# Side-chain substitutions in a minibinder against Gar1

A helical binder that lies across a β-sheet and its adjoining loops must cover exposed nonpolar side chains while finding partners for the polar groups among them. Here, that problem was posed to a 92-residue minibinder by the H/ACA RNA-protein complex protein Gar1 from TACK group archaea. All structures and effects on binding were computed by a predictive model that scored each interface; none was measured.

Target sequence: MQRLGKVISVSPSQNIIIEIKKPNKIGTIVVDENLKMVGKIFDIIGPTVSPYIIIKPTIKKPEKLVGEKVYSIISKKKRRKNNEQR

Starting binder sequence: MSEEEFRRELERLLRRVEAGGELSQEEMLRIASRRGDLVERFGPDSPELREFARAYVRAYELQSEDPKSPENRRARREAVLEVLRIFLRRYQ

Computed backbone of the complex, before any changes:
């Protein structure tokens, strides 16, 4: 579990916005400090040195997360080797 | 680019958008790449950083939606104006 940071804001489209300096993968599961899922990384935008991460929420009131810490759960073992059998 | 040169560039961009023009993706990225200047001026947890992030992401979201919708174009222009105006507060 990797700390992403504090939620900066919620966009008018109700997407959660976080600024981070480390790369993350689209589709990564995001949780709160109690390990409850709050959404998935939907997009990464802005300049490479200072990107915004856009999270599509799975909770009803994402605005309540503003100022709260959130974390990524890296889905492991999703290997391209499995895709080879397709 | 010096701070004074960048401030003048932001003012030129603001006048263009106020007159109904648009910003390119490169211009928007150049503004966002200097977000550290806002952190230095206002702090990382400031309302200015929060408002900037919200406006920048909104402009991006509206570009991805129906770009021919007049309503979406107006809303995007408003978001871009917010981006420029918030950044220009650094120089006040």
């Amino acid at each position: 579990m990797q700390r992403l940071g504090k939620v900066i804001s919620v966009s008018p489209s109700q997407n959660i916005i976080i600024e981070i300096k480390k790369p993350n993968k689209i589709g990564t599961i995001v949780v709160d400090e109690n390990l409850k899922m709050v959404g998935k990384i939907f997009d990464i935008i802005g300049p490479t040195v200072s990107p915004y991460i856009i999270i599509k929420p799975t909770i009803k009131k994402p605005e309540k997360l503003v100022g709260e810490k959130v974390y990524s759960i890296i889905s492991k073992k999703k290997r391209r080797k499995n895709n080879e059998q397709r | 680019m010096s701070e004074e040169e960048f401030r003048r560039e932001l003012e030129r961009l603001l006048r263009r958008v106020e007159a109904g023009g648009e910003l390119s993706q490169e211009e928007m990225l150049r503004i966002a790449s200097r977000r550290g200047d806002l952190v230095e001026r206002f702090g990382p947890d400031s309302p200015e950083l929060r408002e900037f992030a919200r406006a920048y992401v909104r402009a991006y979201e509206l570009q991805s939606e129906d770009p021919k919708s007049p309503e979406n174009r107006r809303a995007r222009r408003e978001a871009v104006l917010e981006v420029l105006r918030i950044f220009l507060r650094r120089y006040q």

Each variant was made from, and compared with, the best design so far, called the baseline. Substitutions always refer to the binder.

## 1. Arg35Lys

Arg35 lay in helix 2, with uncertain partners because the starting design could not be placed reliably on Gar1. Lysine was predicted to strengthen binding greatly, and the variant became the baseline. Lys35 formed a salt bridge with target Glu19, rested against Tyr52 and hydrogen-bonded to Ser50, including its backbone. In this sequence, a compact ammonium group may have fitted that polar patch more easily than a broad guanidinium.

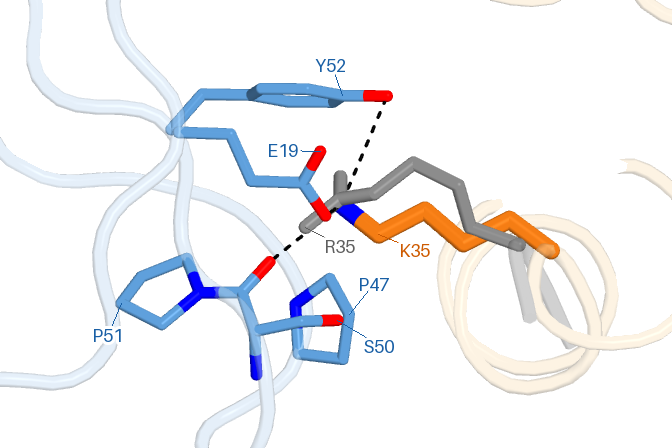
Arg35Lys with the old side chain in gray, the new one in orange, and target Glu19, Pro47, Ser50, Pro51 and Tyr52 in blue. In every panel, a dashed line is a polar contact in that particular model; the description keeps to bonds found in a majority of the models.

## 2. Arg58His

Arg58, in helix 3, lay against target Pro12. Histidine gave a large predicted gain and was carried forward. His58 kept the proline contact, while binder Lys35 lost a hydrogen bond to target Ser50. A flat ring plausibly covered proline better than a long, flexible, charged chain.

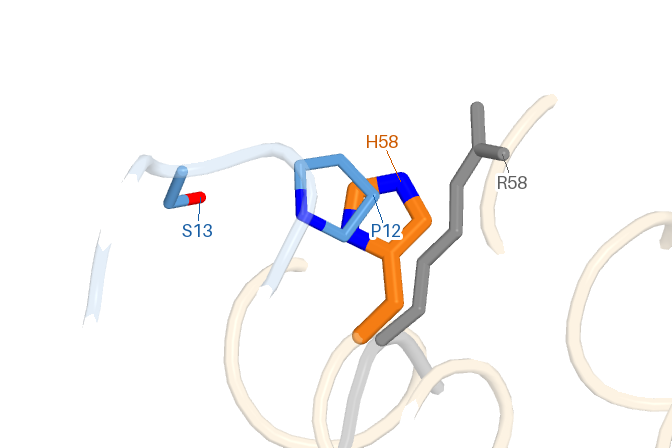
Arg58His beside target Pro12 and Ser13.

## 3. Lys35Arg

Lys35 paired with target Glu19, touched Pro47, Ser50 and Tyr52, and bonded to the Ser50 backbone. Restoring arginine was far inferior by the score, so lysine stayed. Arg35 kept the salt bridge and backbone bond and added hydrogen bonds to target Ser50 and Tyr52, while binder Ser33 reached target Pro47. These apparently favorable contacts did not explain the loss.

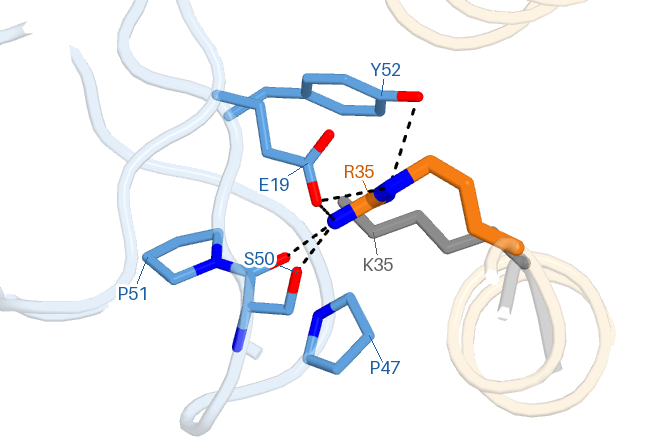
Lys35Arg near target Glu19, Ser50 and Tyr52.

## 4. Ala32Lys

Ala32, in helix 2, only grazed target Pro47. Lysine was predicted to weaken binding sharply and was rejected. Lys32 reached target Glu19, Pro47, Tyr52 and the Ser50 backbone, while binder Lys35 lost its hold on Ser50. The neighboring lysines probably competed for the same partners.

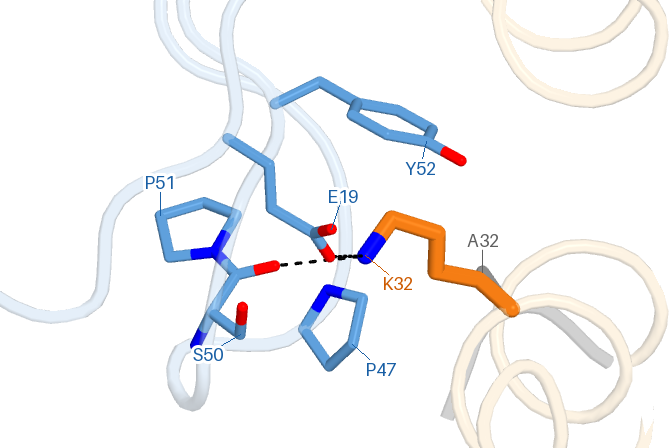
Ala32Lys with target Glu19, Pro47, Ser50 and Tyr52.

## 5. Pro44Glu

Pro44 sat in a binder loop without lasting target contact. Glutamate left predicted binding essentially unchanged, and the baseline stood. Glu44 found no steady partner either, consistent with a position outside the interface.

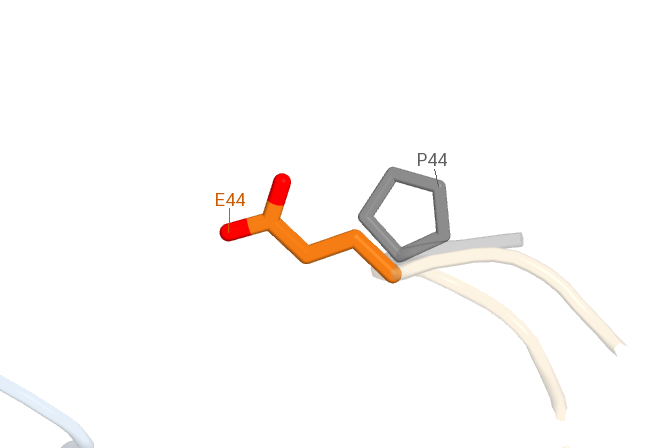
Pro44Glu, with no target residue near enough to be drawn.

## 6. Leu29Tyr + Phe52Met + Tyr60Gln

Leu29 in helix 2 covered target Gly46 and Pro47. In helix 3, Phe52 brushed target Tyr52, and Tyr60 hydrogen-bonded to target Asp43 while lying against Ile45 and Ile54. The combination brought a large predicted loss and was discarded. The binder could no longer be positioned reliably. Removing the Tyr60 ring was a plausible cause, but was not tested alone.

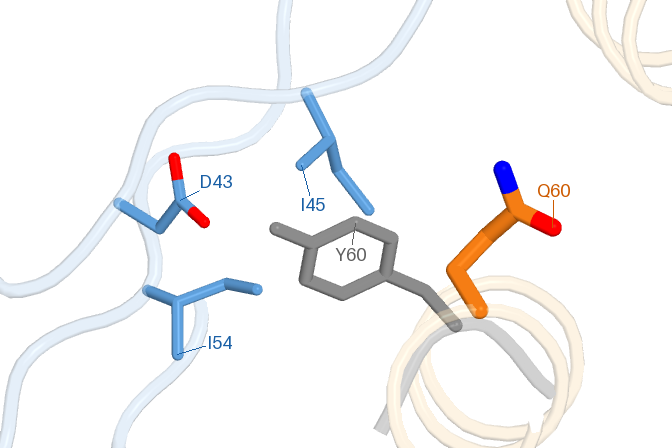
Tyr60Gln, laid onto the earlier design's pose, with target Asp43, Ile45 and Ile54.

## 7. Ala53Leu

Ala53, in helix 3, sat against target Tyr52. By the score, leucine was far inferior, and alanine was retained. No dependable binding arrangement emerged, suggesting that the larger side chain kept the helix from approaching the sheet.

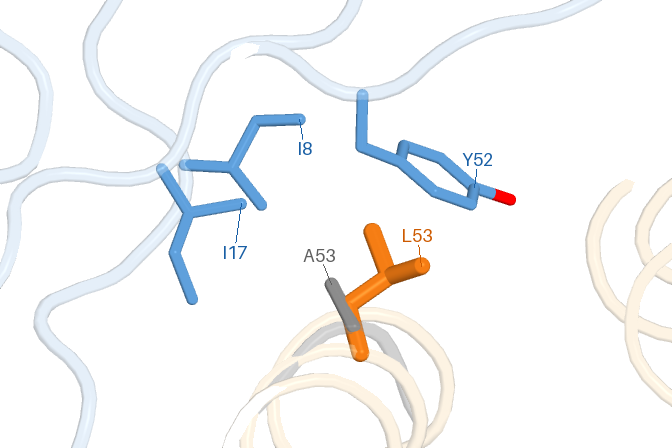
Ala53Leu among target Ile8, Ile17 and Tyr52.

## 8. Leu29Arg

Leu29 contacted the target loop at Gly46 and Pro47. Arginine was about equivalent by the score and was not adopted. Arg29 retained only the Gly46 contact, and binder Lys35 no longer packed against target Ser50. The arginine's hydrocarbon stem may have stood in for leucine, leaving its charge in solvent.

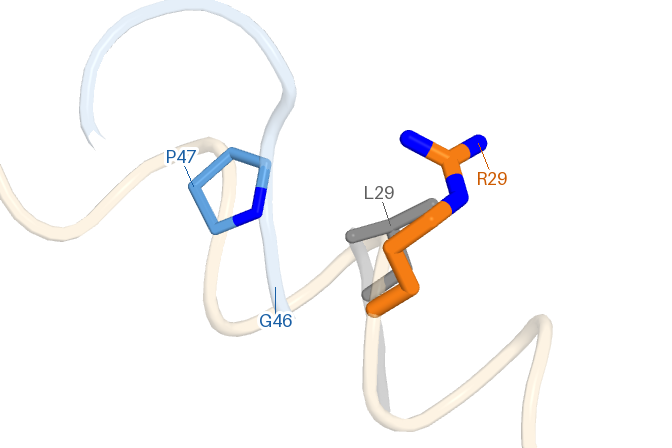
Leu29Arg beside target Gly46 and Pro47.

## 9. Arg50Leu

Arg50, in helix 3, leaned on target Ile8. Leucine was predicted to weaken binding, so the baseline held. Leu50 scarcely reached Ile8, although binder Lys35 gained a hydrogen bond to target Tyr52. Reach may have mattered more here than hydrophobicity.

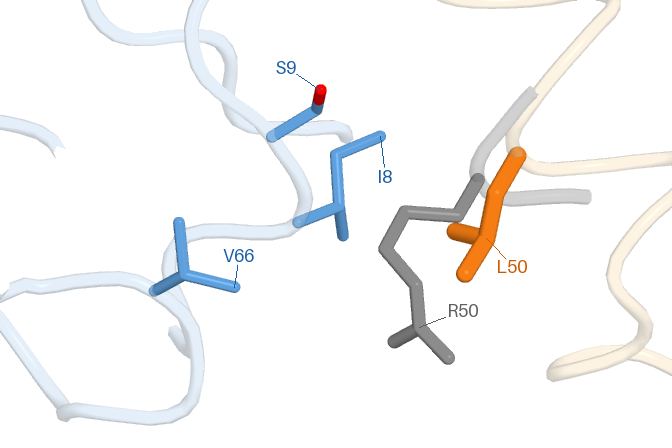
Arg50Leu with target Ile8, Ser9 and Val66.

## 10. Ala53Met

The Ala53 methyl group, which met target Tyr52, was exchanged for a flexible, unbranched chain. A large predicted loss followed, and the variant was dropped. As with leucine, the binder's placement became uncertain, pointing to a shortage of room that flexibility could not overcome.

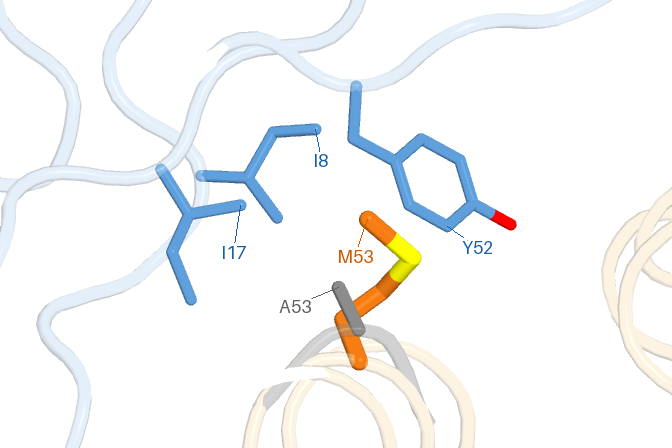
Ala53Met among target Ile8, Ile17 and Tyr52.

## 11. Tyr56Gln

Tyr56, in helix 3, spanned target Ile45, Gly46 and Tyr52. Glutamine was predicted to weaken binding greatly and was not kept. Gln56 merely skimmed Ile45 and Tyr52. Binder Val57 lost contact with target Tyr52, and binder Lys35 rearranged around target Ser50. The aromatic ring likely supplied nonpolar surface that a smaller amide could not replace.

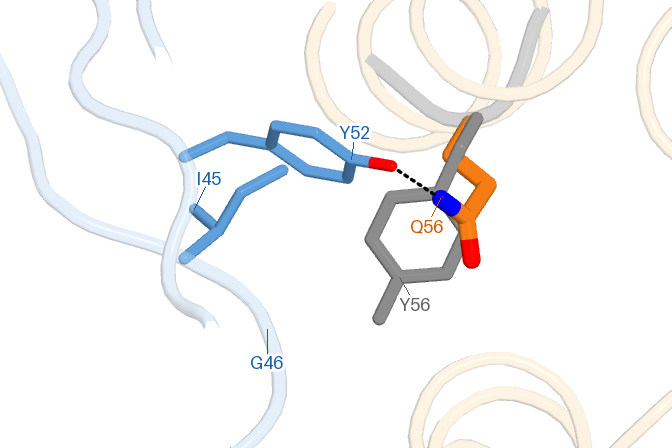
Tyr56Gln with target Ile45, Gly46 and Tyr52.

## 12. Lys35Arg + Asp37Glu + Leu49Lys

Lys35 engaged target Glu19, Pro47, Ser50 and Tyr52. Asp37 in helix 2 had no stable target partner, and Leu49 in helix 3 grazed target Ile8. Together the substitutions gave a predicted gain and defined a new baseline.

Arg35 paired with target Glu19 and hydrogen-bonded to Ser50 and Tyr52, and binder Ser33 met target Pro47. Glu37 made no steady contact, while Lys49 lightly touched target Ile8 and Glu19. Because Lys35Arg alone had been far inferior, one or both companions evidently changed the balance. Positive charge near Glu19 might have helped, but the contacts did not settle this.

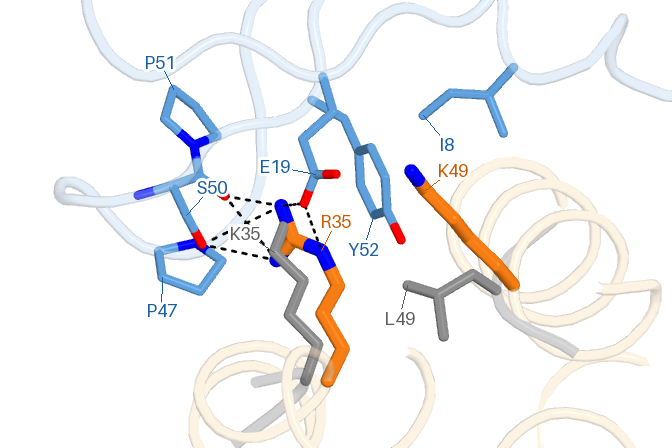
Lys35Arg and Leu49Lys with target Ile8, Glu19, Ser50 and Tyr52.

## 13. Leu29Ile + Ser33Ala + Ala53Pro

Leu29 touched target Gly46 and Pro47, Ser33 in the same helix also met Pro47, and Ala53 abutted target Tyr52. The variant was far inferior by the score and was set aside. Each new residue kept its predecessor's partners, so the contacts offered no explanation. Proline, which lacks a backbone amide hydrogen, may have strained helix 3, though its effect was not isolated.

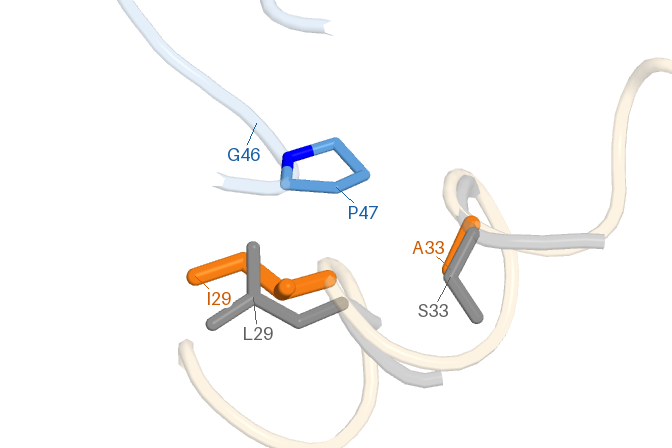
Leu29Ile and Ser33Ala beside target Gly46 and Pro47.

## 14. Tyr60Trp

Tyr60 hydrogen-bonded to target Asp43 and covered Ile45 and Ile54. With tryptophan, predicted binding was about the same, and tyrosine remained. Trp60 lay against target Phe42, Asp43 and Ile45 without the hydrogen bond or the Ile54 contact. New packing by the larger ring perhaps offset those losses.

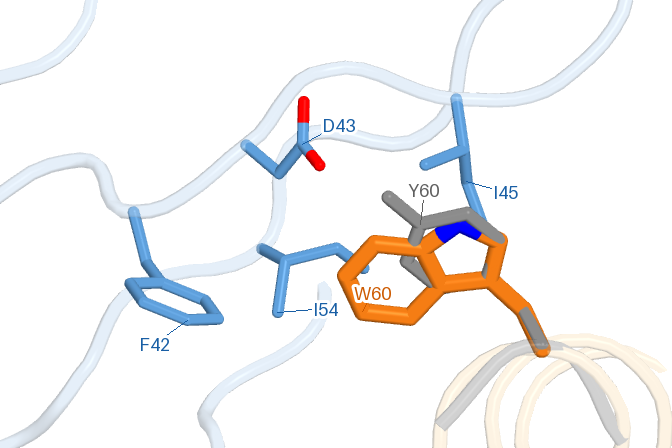
Tyr60Trp with target Phe42, Asp43, Ile45 and Ile54.

## 15. Arg35Phe + Tyr60Arg + Glu65Leu

Arg35 bonded to target Glu19, Ser50 and Tyr52; Tyr60 contacted target Asp43, Ile45 and Ile54; and Glu65 in helix 3 hydrogen-bonded to target Ser13. The predicted loss was large, leaving the baseline in place. Phe35 and Leu65 had no lasting partners, and Arg60 touched only target Ile45. A new salt bridge between binder Asp45 and target Lys6 apparently could not compensate for the combined loss of polar contacts.

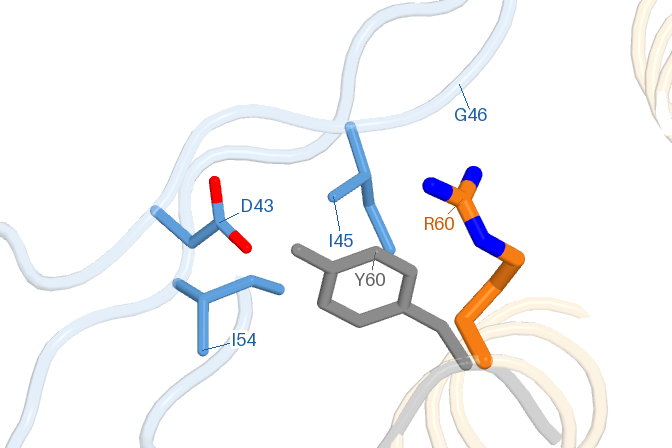
Tyr60Arg with target Asp43, Ile45, Gly46 and Ile54.

## 16. Ala32Lys

This substitution recurred in a baseline carrying Arg35, where Ala32 rested against target Pro47. It was again predicted to weaken binding greatly and was rejected. Lys32 contacted target Pro47, Tyr52 and the Ser50 backbone. Binder Ser33 lost its Pro47 contact, and Arg35 lost its packing with target Ser50 and its bond to Tyr52. In both backgrounds, lysine appeared to crowd position 35.

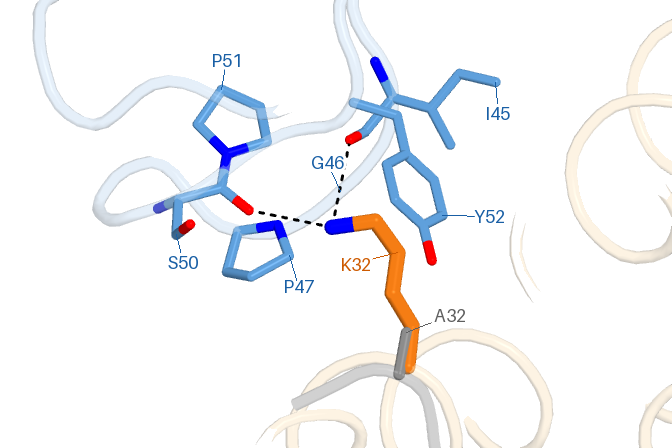
Ala32Lys near target Pro47, Ser50 and Tyr52.

## 17. Ala53Val + Val57Arg + Tyr60Val

Along helix 3, Ala53 met target Tyr52, Val57 nestled among target Ile17, Tyr52 and Ile54, and Tyr60 contacted target Asp43, Ile45 and Ile54. This variant was far inferior by the score and was abandoned. Its position on Gar1 was unresolved. Added bulk at 53, buried charge at 57 and the missing ring at 60 could each have contributed.

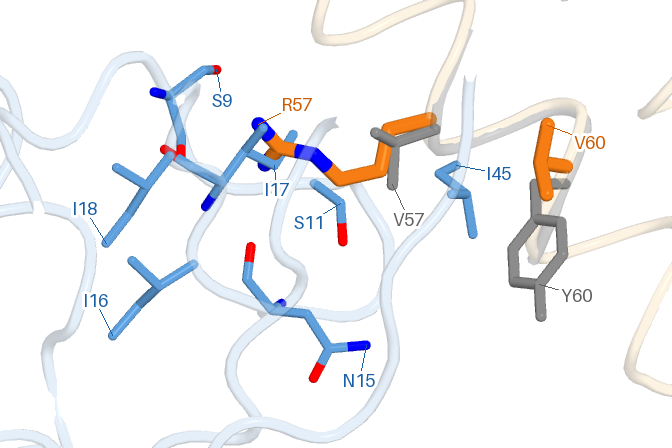
Tyr60Val and Val57Arg, laid onto the earlier design's pose, near target Ser11, Asn15, Ile17 and Ile45.

## 18. Ser33Ala + Glu61Asp + Glu65Gln

Ser33 touched target Pro47. In helix 3, Glu61 hydrogen-bonded to target Ser11, Ser13 and Asn15, and Glu65 to target Ser13. The result was a predicted loss, and the substitutions were not retained. Ala33 kept its contact, but Asp61 bonded only to Ser13, which Gln65 hardly reached. Binder Val57 and Tyr60 also lost some packing. The shorter aspartate may have been unable to span the polar patch, although the other substitutions could have shared responsibility.

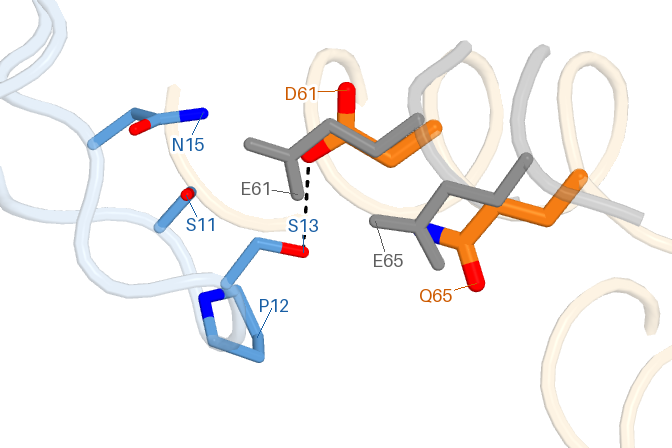
Glu61Asp and Glu65Gln with target Ser11, Pro12, Ser13 and Asn15.

## The resulting design and the preferences of the site

Variant 12 was the best overall, with a confidently modelled interface and a large predicted gain over the start. It carried Asp37Glu + Leu49Lys + Arg58His, position 35 having returned to arginine.

Final binder sequence: MSEEEFRRELERLLRRVEAGGELSQEEMLRIASRRGELVERFGPDSPEKREFARAYVHAYELQSEDPKSPENRRARREAVLEVLRIFLRRYQ

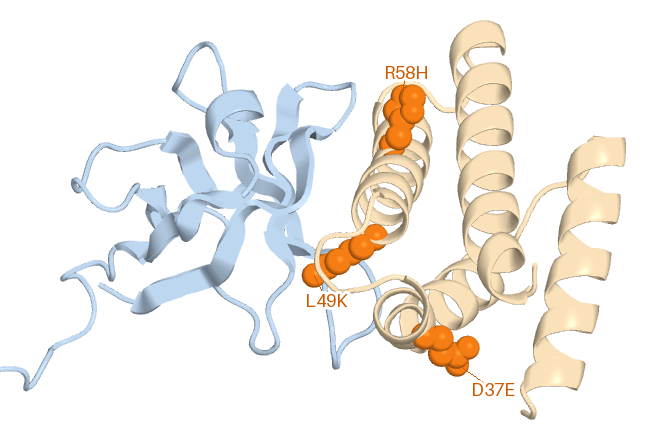
The final complex, with the target in pale blue, the binder in pale orange and side chains that differ from the start as orange spheres.

The predictions favored a nonpolar face on binder helix 3: small Ala53 against target Tyr52, aromatic Tyr56, and tyrosine or tryptophan at 60. Val57 sat within this face, although it was never varied alone. Histidine was preferred to arginine at 58, beside target Pro12, and arginine to leucine at 50, beside target Ile8. Glutamates at 61 and 65 supplied hydrogen bonds around target Ser13, with support only from combined substitutions.

On helix 2, the predictions favored a cationic hydrogen-bond donor at 35, facing target Glu19 and Ser50, with lysine or arginine serving according to the surrounding sequence. Binder Leu29, Ala32 and Ser33 covered target Pro47, and position 29 also tolerated arginine. The clearest things to avoid were bulk at 53, loss of the ring at 56, and a lysine at 32, whose new contacts came at the expense of those made by position 35.